# Shaping a minibinder against a bacterial PIN domain-containing protein

A lone tyrosine, set in a loop, marked one end of the binding site on this bacterial PIN domain-containing protein. From there the site ran across largely nonpolar loops and strands to a helix rich in charged residues. Every verdict on binding here, like every structure, came from computation rather than measurement.

Target sequence: MAFYLLDTGILIHIVRASALAVEIENKYSLSKPPNISLTSIISKAEILSFSVQRNWGDKNNEKLKDILRHIPIVDINYDKIIQKYAEIAAYSIGKHPTIKLPPGESASNLKDNDIWIASTASVLNAKLLTLDKDFLSLDKVFVDVVYIPQIPNK

Starting minibinder, 91 residues: MDKFAKKLLDAFNKRYSEMQESLTEMLENIDDLDVKKLLNELKEENEDEFDDFDEEEFNKLSKEEQIFEILYLRFMRNFKKDVQKLLAEDD

The binder's helix 1 lay against target M1, F3, P33, I36 and V123 to N125. Helix 3 faced the charged target helix, and helix 4 stretched from target H70 past P72 to the tyrosine, Y78. Each candidate was made from the current lead, initially this starting design.

## D52->Q and Q84->L

With D52->Q and Q84->L, predicted binding was far weaker. In helix 3, Q52 still touched target K65 and made a backbone hydrogen bond with R69, but lacked aspartate's salt bridge to K65. In helix 4, L84 rested on target Y78 as glutamine had, while packing shifted elsewhere along the helix. Neither mutation could be blamed alone, and both were dropped.

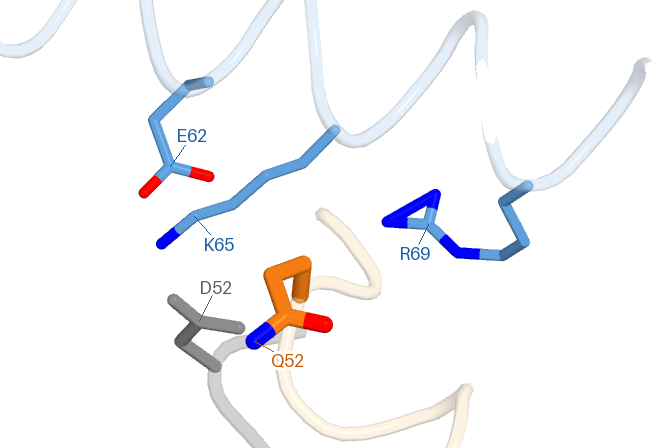
D52->Q, with the old side chain in gray, the new in orange, and target E62, K65 and R69 in blue. In every panel, a dashed line is a polar contact in that particular model; the text goes by what most predictions agree on, which may be fewer bonds.

## L73->E, L87->N and E89->D

The candidate carrying L73->E, L87->N and E89->D was much less likely to bind, by the model, and was set aside. Binder L73 had lain against target R69 and H70, L87 against Y78 and I81, and E89 had shared a backbone hydrogen bond with target K80. No reliable pose emerged, so the cost of making both leucines polar was only a plausible explanation.

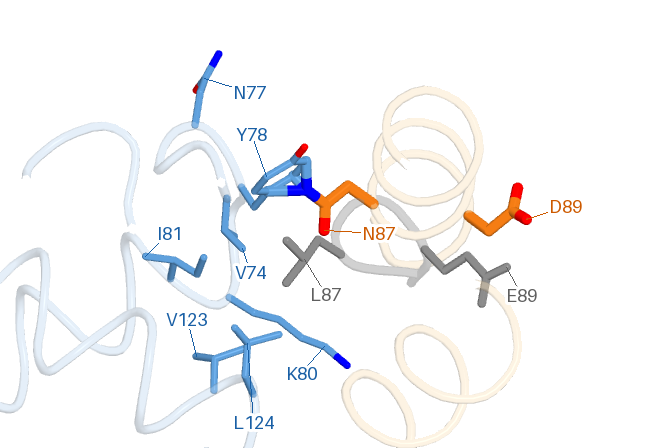
L87->N and E89->D near target Y78, K80 and I81.

## F50->M

F50->M left predicted affinity about the same and was not kept. In the loop before helix 3, the phenylalanine ring had leaned on target R69, which methionine only grazed. Binder D52 gained a salt bridge to that arginine, perhaps making up the difference.

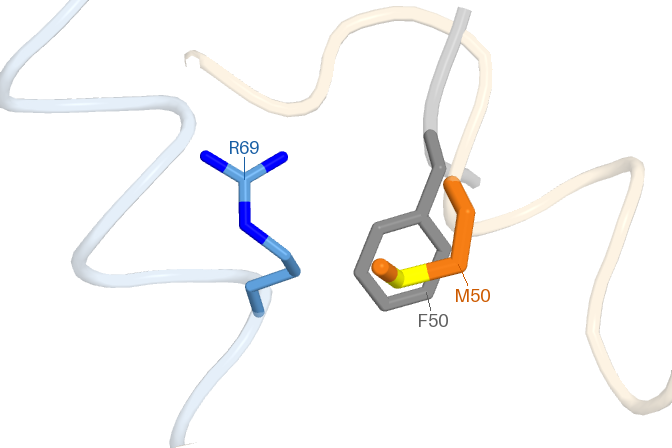
F50->M beside target R69.

## L73->S

The L73->S candidate was predicted to bind about as well as the current lead, which stayed in place. The small serine gave up leucine's contacts with target R69 and H70, and the salt bridge from binder D52 to target K65 disappeared, while helix 1 gained packing. Neither the leucine nor that bridge appeared essential.

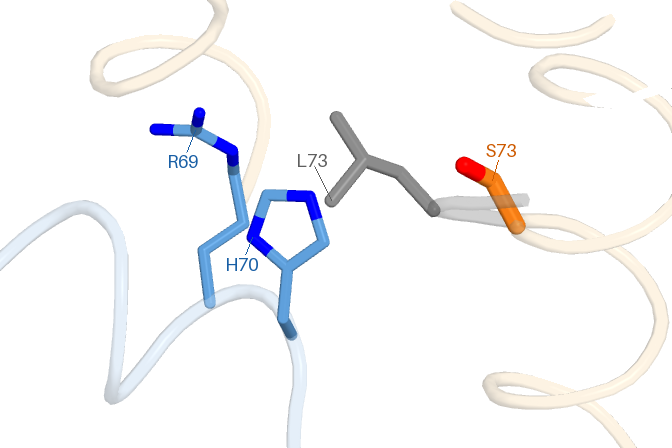
L73->S facing target R69 and H70.

## E69->V and K80->R

Predicted affinity was far lower after E69->V and K80->R, both in helix 4, and the pair was discarded. Binder E69 had hydrogen-bonded to target H70, despite the nearby like charge of D66, and binder K80 had touched target P72. Valine's side chain could not supply that bond, but without a trustworthy pose the cause stayed open.

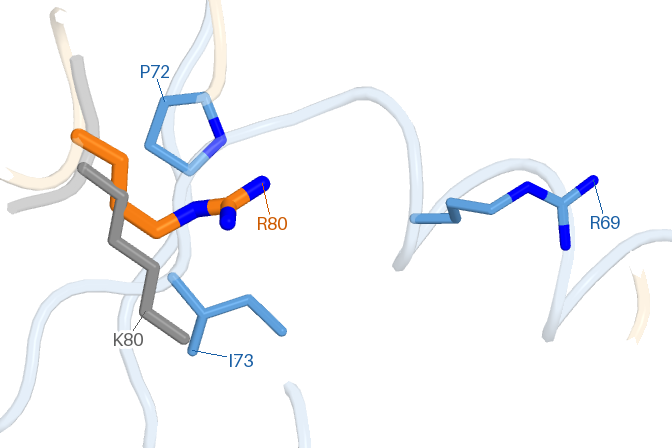
Binder K80->R near target R69, P72 and I73.

## L87->T

On its own, L87->T made predicted binding much weaker and was rejected. Near the end of helix 4, leucine had nestled against target Y78 and I81; with threonine, the binder could not be placed with confidence. The shorter, more polar side chain probably failed to fill this hydrophobic patch, an inference that also fitted the earlier candidate containing L87->N.

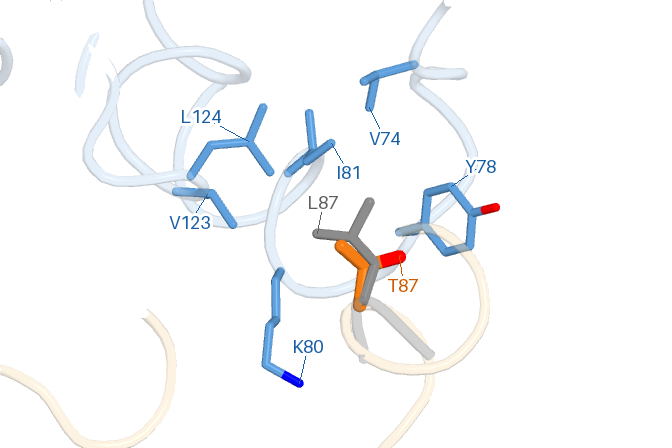
L87->T, laid onto the earlier design's pose, among target V74, Y78, I81 and L124.

## Y72->D

Y72->D made little difference to predicted binding and was not adopted. The helix 4 tyrosine had rested on target H70, whereas aspartate scarcely reached it. The ring's contact therefore seemed to contribute little.

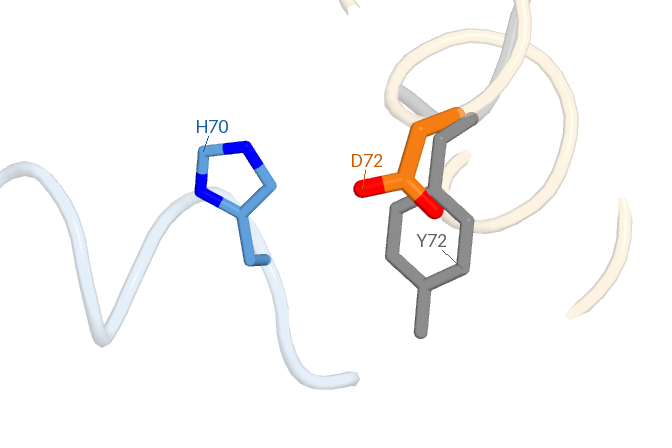
Y72->D next to target H70.

## Y16->L, L73->S and E89->Y

Combining Y16->L, L73->S and E89->Y gave a candidate predicted to bind far worse, so the current lead stood. The original residues had met target P33, R69 and H70, and K80, respectively, but the new ones had no dependable pose. Since L73->S had been tolerated alone, suspicion fell on the other mutations or on the combination.

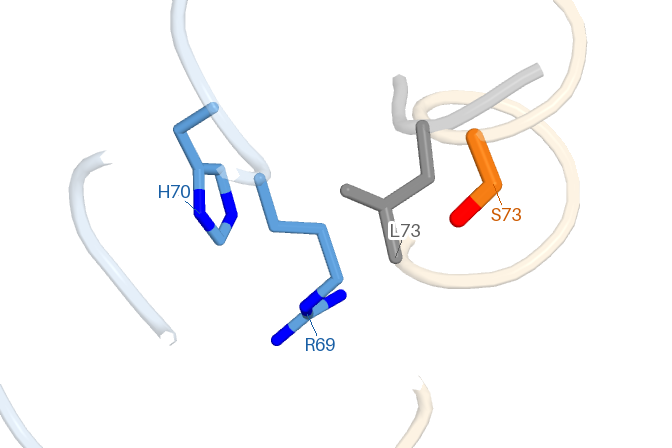
L73->S alongside target R69 and H70.

## F4->Y

F4->Y lowered predicted affinity and was left behind. At the start of helix 1, phenylalanine had sat on target V123 and L124; tyrosine lay against target K80 instead. The added hydroxyl may have been ill suited to those nonpolar side chains, since burying a hydroxyl without a partner generally costs energy.

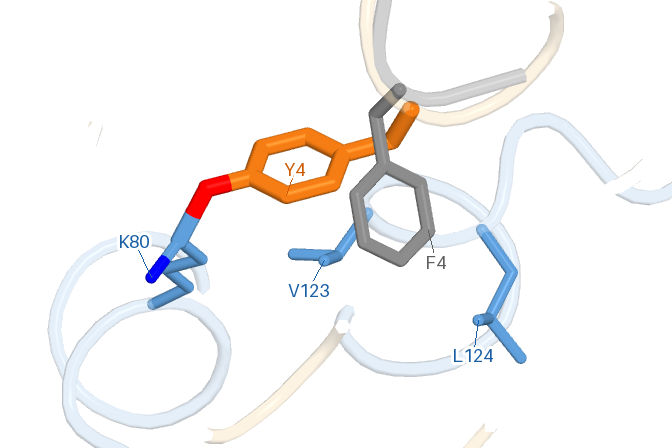
F4->Y with target K80, V123 and L124.

## Q84->H

With Q84->H, the binder was predicted to bind better, and this candidate became the current lead. Glutamine had touched only target Y78. Histidine lay against V74, D75 and Y78 and hydrogen-bonded to the D75 backbone, while neighbouring binder V83 gained contact with target V74. A flat ring bearing polar nitrogens apparently suited a loop that offered both packing surface and exposed backbone.

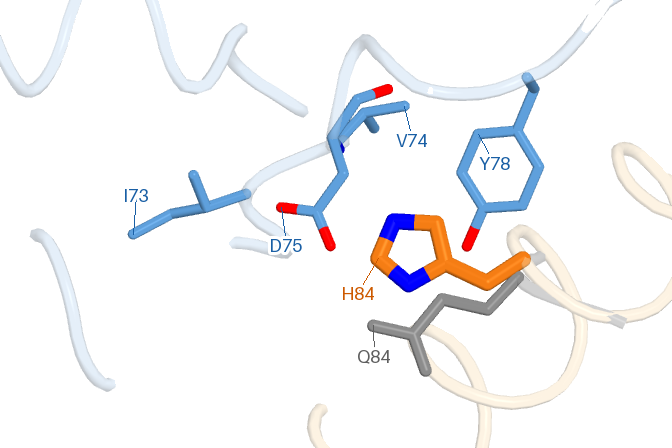
Q84->H against target I73, V74, D75 and Y78.

## F12->Y, Q20->M and K80->E

Predicted binding grew stronger with F12->Y, Q20->M and K80->E, and all three were carried forward. In helix 1, Y12 kept target F3 and I36 and exchanged P34 for M1; position 20 made no lasting contact before or after. In helix 4, E80 retained target P72 and added packing on I73 and a hydrogen bond to its backbone. Binder R77 also gained hydrogen bonds to the backbone of target L68 and I71. This backbone recognition offered a likely explanation, though no mutation was tested alone.

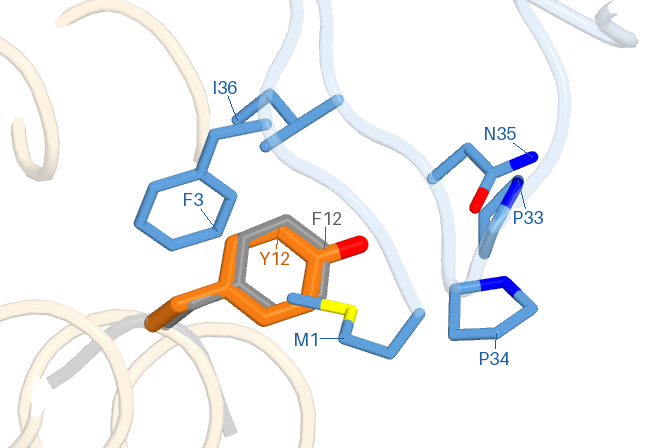
F12->Y amid target M1, F3, P34 and I36.

## Y72->L

By the model, the Y72->L candidate was about as likely to bind as the current lead, and tyrosine was retained. Leucine preserved the contact with target H70. Together with the aspartate result, this suggested a permissive position with no need for an aromatic ring.

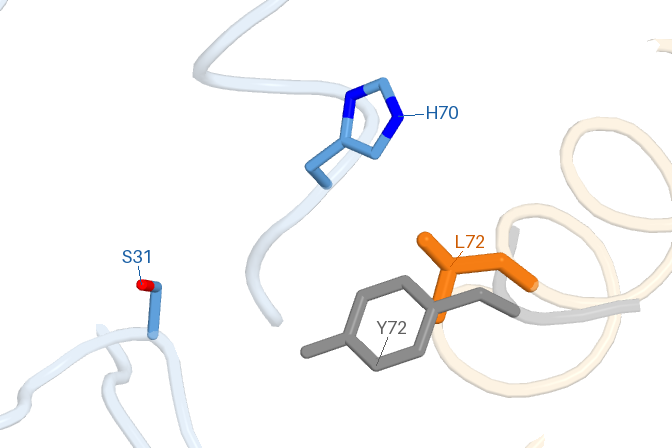
Y72->L near target S31 and H70.

## Y12->V, R77->D and E80->M

Y12->V, R77->D and E80->M together weakened predicted binding and were dropped. Binder V12 still reached target M1, F3 and I36. However, D77 lost arginine's hydrogen bonds to the target backbone, and M80 gave up the bond to target I73 while packing against L38, P72 and V74. New nonpolar contact seemingly did not repay the lost bonds, although the smaller residue at position 12 may also have mattered.

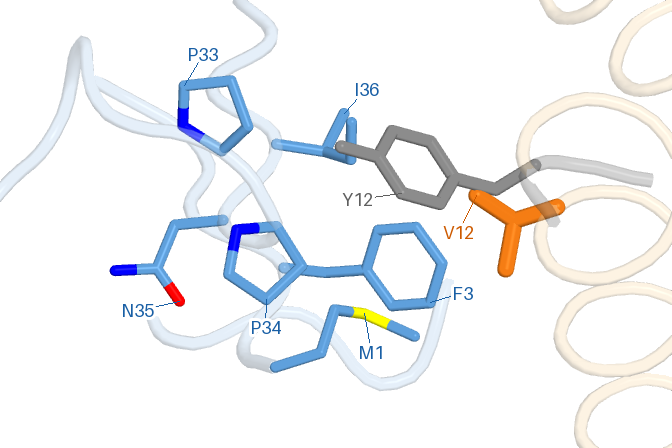
Y12->V with target M1, F3 and I36.

## Y16->F

Predicted affinity was essentially unchanged by Y16->F, which was not kept. Either ring in helix 1 rested on target P33, so the hydroxyl appeared to add little.

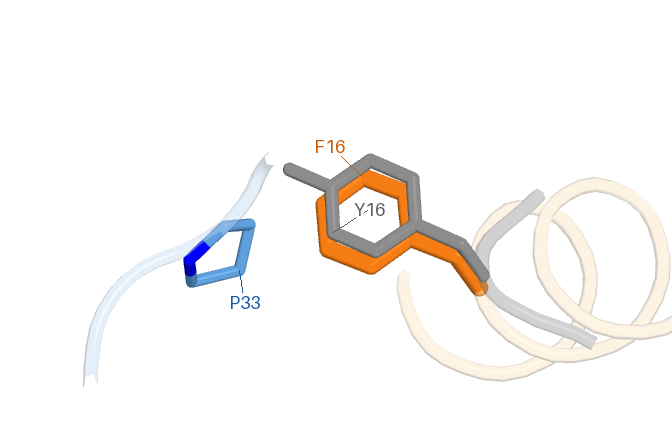
Y16->F beside target P33.

## F53->D and M76->V

F53->D and M76->V produced a candidate more likely to bind, by the model, and it took over as the current lead. In helix 4, the compact V76 kept target H70 and P72 and traded I36 for I71. In helix 3, position 53 left target R69 for E62, an apparently unfavorable meeting of like charges, but binder D48 gained a salt bridge to R69. Either a closer fit of valine or the rearranged acidic segment could have been responsible.

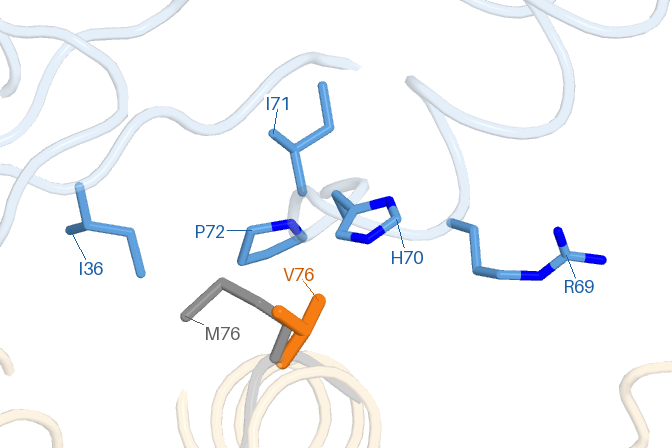
M76->V among target I36, H70, I71 and P72.

## D54->W and H84->I

The binder was predicted to bind worse with D54->W and H84->I, so neither was retained. Binder D54 had formed salt bridges with target K65 and R69; tryptophan merely leaned on R69, and the bridge from binder D48 vanished too. Binder I84 only brushed target Y78, losing histidine's hold on V74 and D75. Both mutations removed polar interactions, and either could have explained the decline.

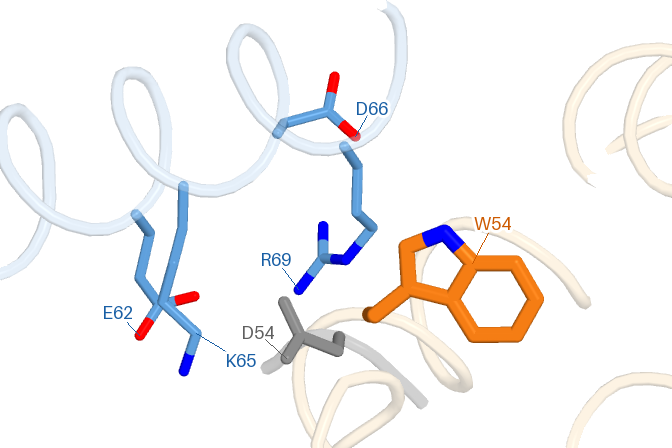
D54->W facing target E62, K65, D66 and R69.

## Y16->L and D91->Q

After Y16->L and D91->Q, predicted binding stayed about level, and the current lead was kept. Binder L16 lost touch with target P33, and the terminal Q91 lost aspartate's salt bridge to target K80. Backbone hydrogen bonds from binder L87 and E89 to that lysine went as well. These contacts looked dispensable, hinting that the earlier setback involving Y16->L owed more to E89->Y or to that combination.

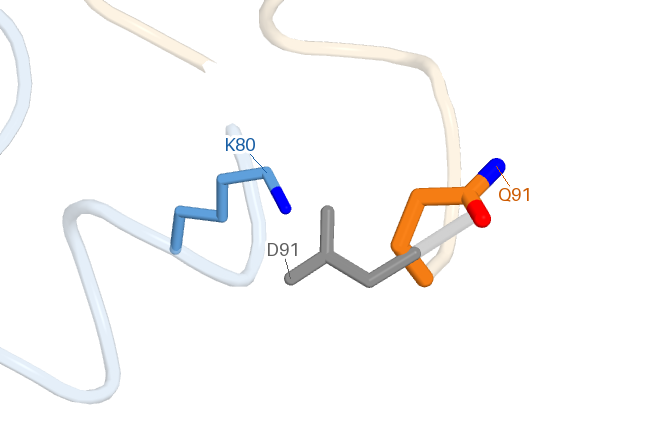
D91->Q near target K80.

## A88->K

A88->K had no clear effect on predicted affinity and was not taken up. At the end of helix 4, lysine touched target Y78 just as alanine had, suggesting room for a longer side chain.

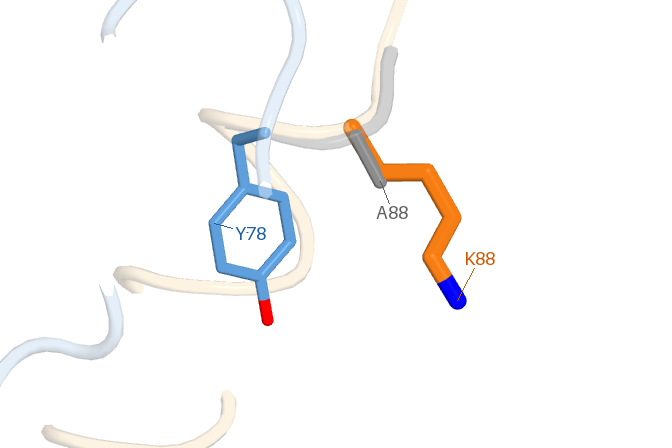
A88->K next to target Y78.

## The final design

The best design overall emerged from the F53->D and M76->V step and also carried F12->Y, Q20->M, K80->E and Q84->H. It was predicted to bind far better than the starting design, with a confidently modelled interface.

Final sequence: MDKFAKKLLDAYNKRYSEMMESLTEMLENIDDLDVKKLLNELKEENEDEFDDDDEEEFNKLSKEEQIFEILYLRFVRNFEKDVHKLLAEDD

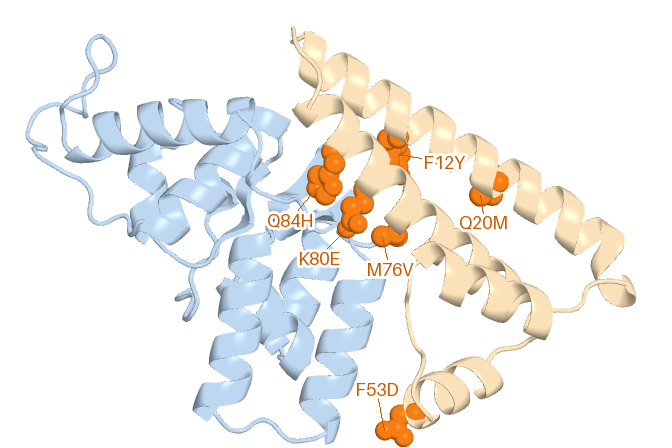
The final complex, with the target in pale blue, the binder in pale orange and side chains that differ from the start as orange spheres.

## What this target wanted from a binder

The predictions favored a helix 4 that combined hydrophobic packing with hydrogen bonds to the target's backbone. The clearest evidence supported leucine at binder position 87, against target Y78 and I81, and histidine at 84, bonded to target D75. Binder R77 and E80, bonded to the backbone of target L68, I71 and I73, and a compact V76 also belonged to the favored pattern, though they were tested only in combinations.

In helix 1, the models preferred phenylalanine at position 4 against target V123 and L124, and the better designs kept an aromatic ring at 12 over target F3 and I36. Acidic binder residues at 48, 51 and 54 complemented target K65 and R69, while binder E69 hydrogen-bonded to target H70. Binder positions 16, 50, 72, 73, 88 and 91 each tolerated at least one substitution.

The predictions argued against a small polar residue at binder position 87 and an added hydroxyl at 4. With less certainty, they also disfavored aliphatic residues at 84 and the loss of the polar contacts made from 54, 69, 77 and 80.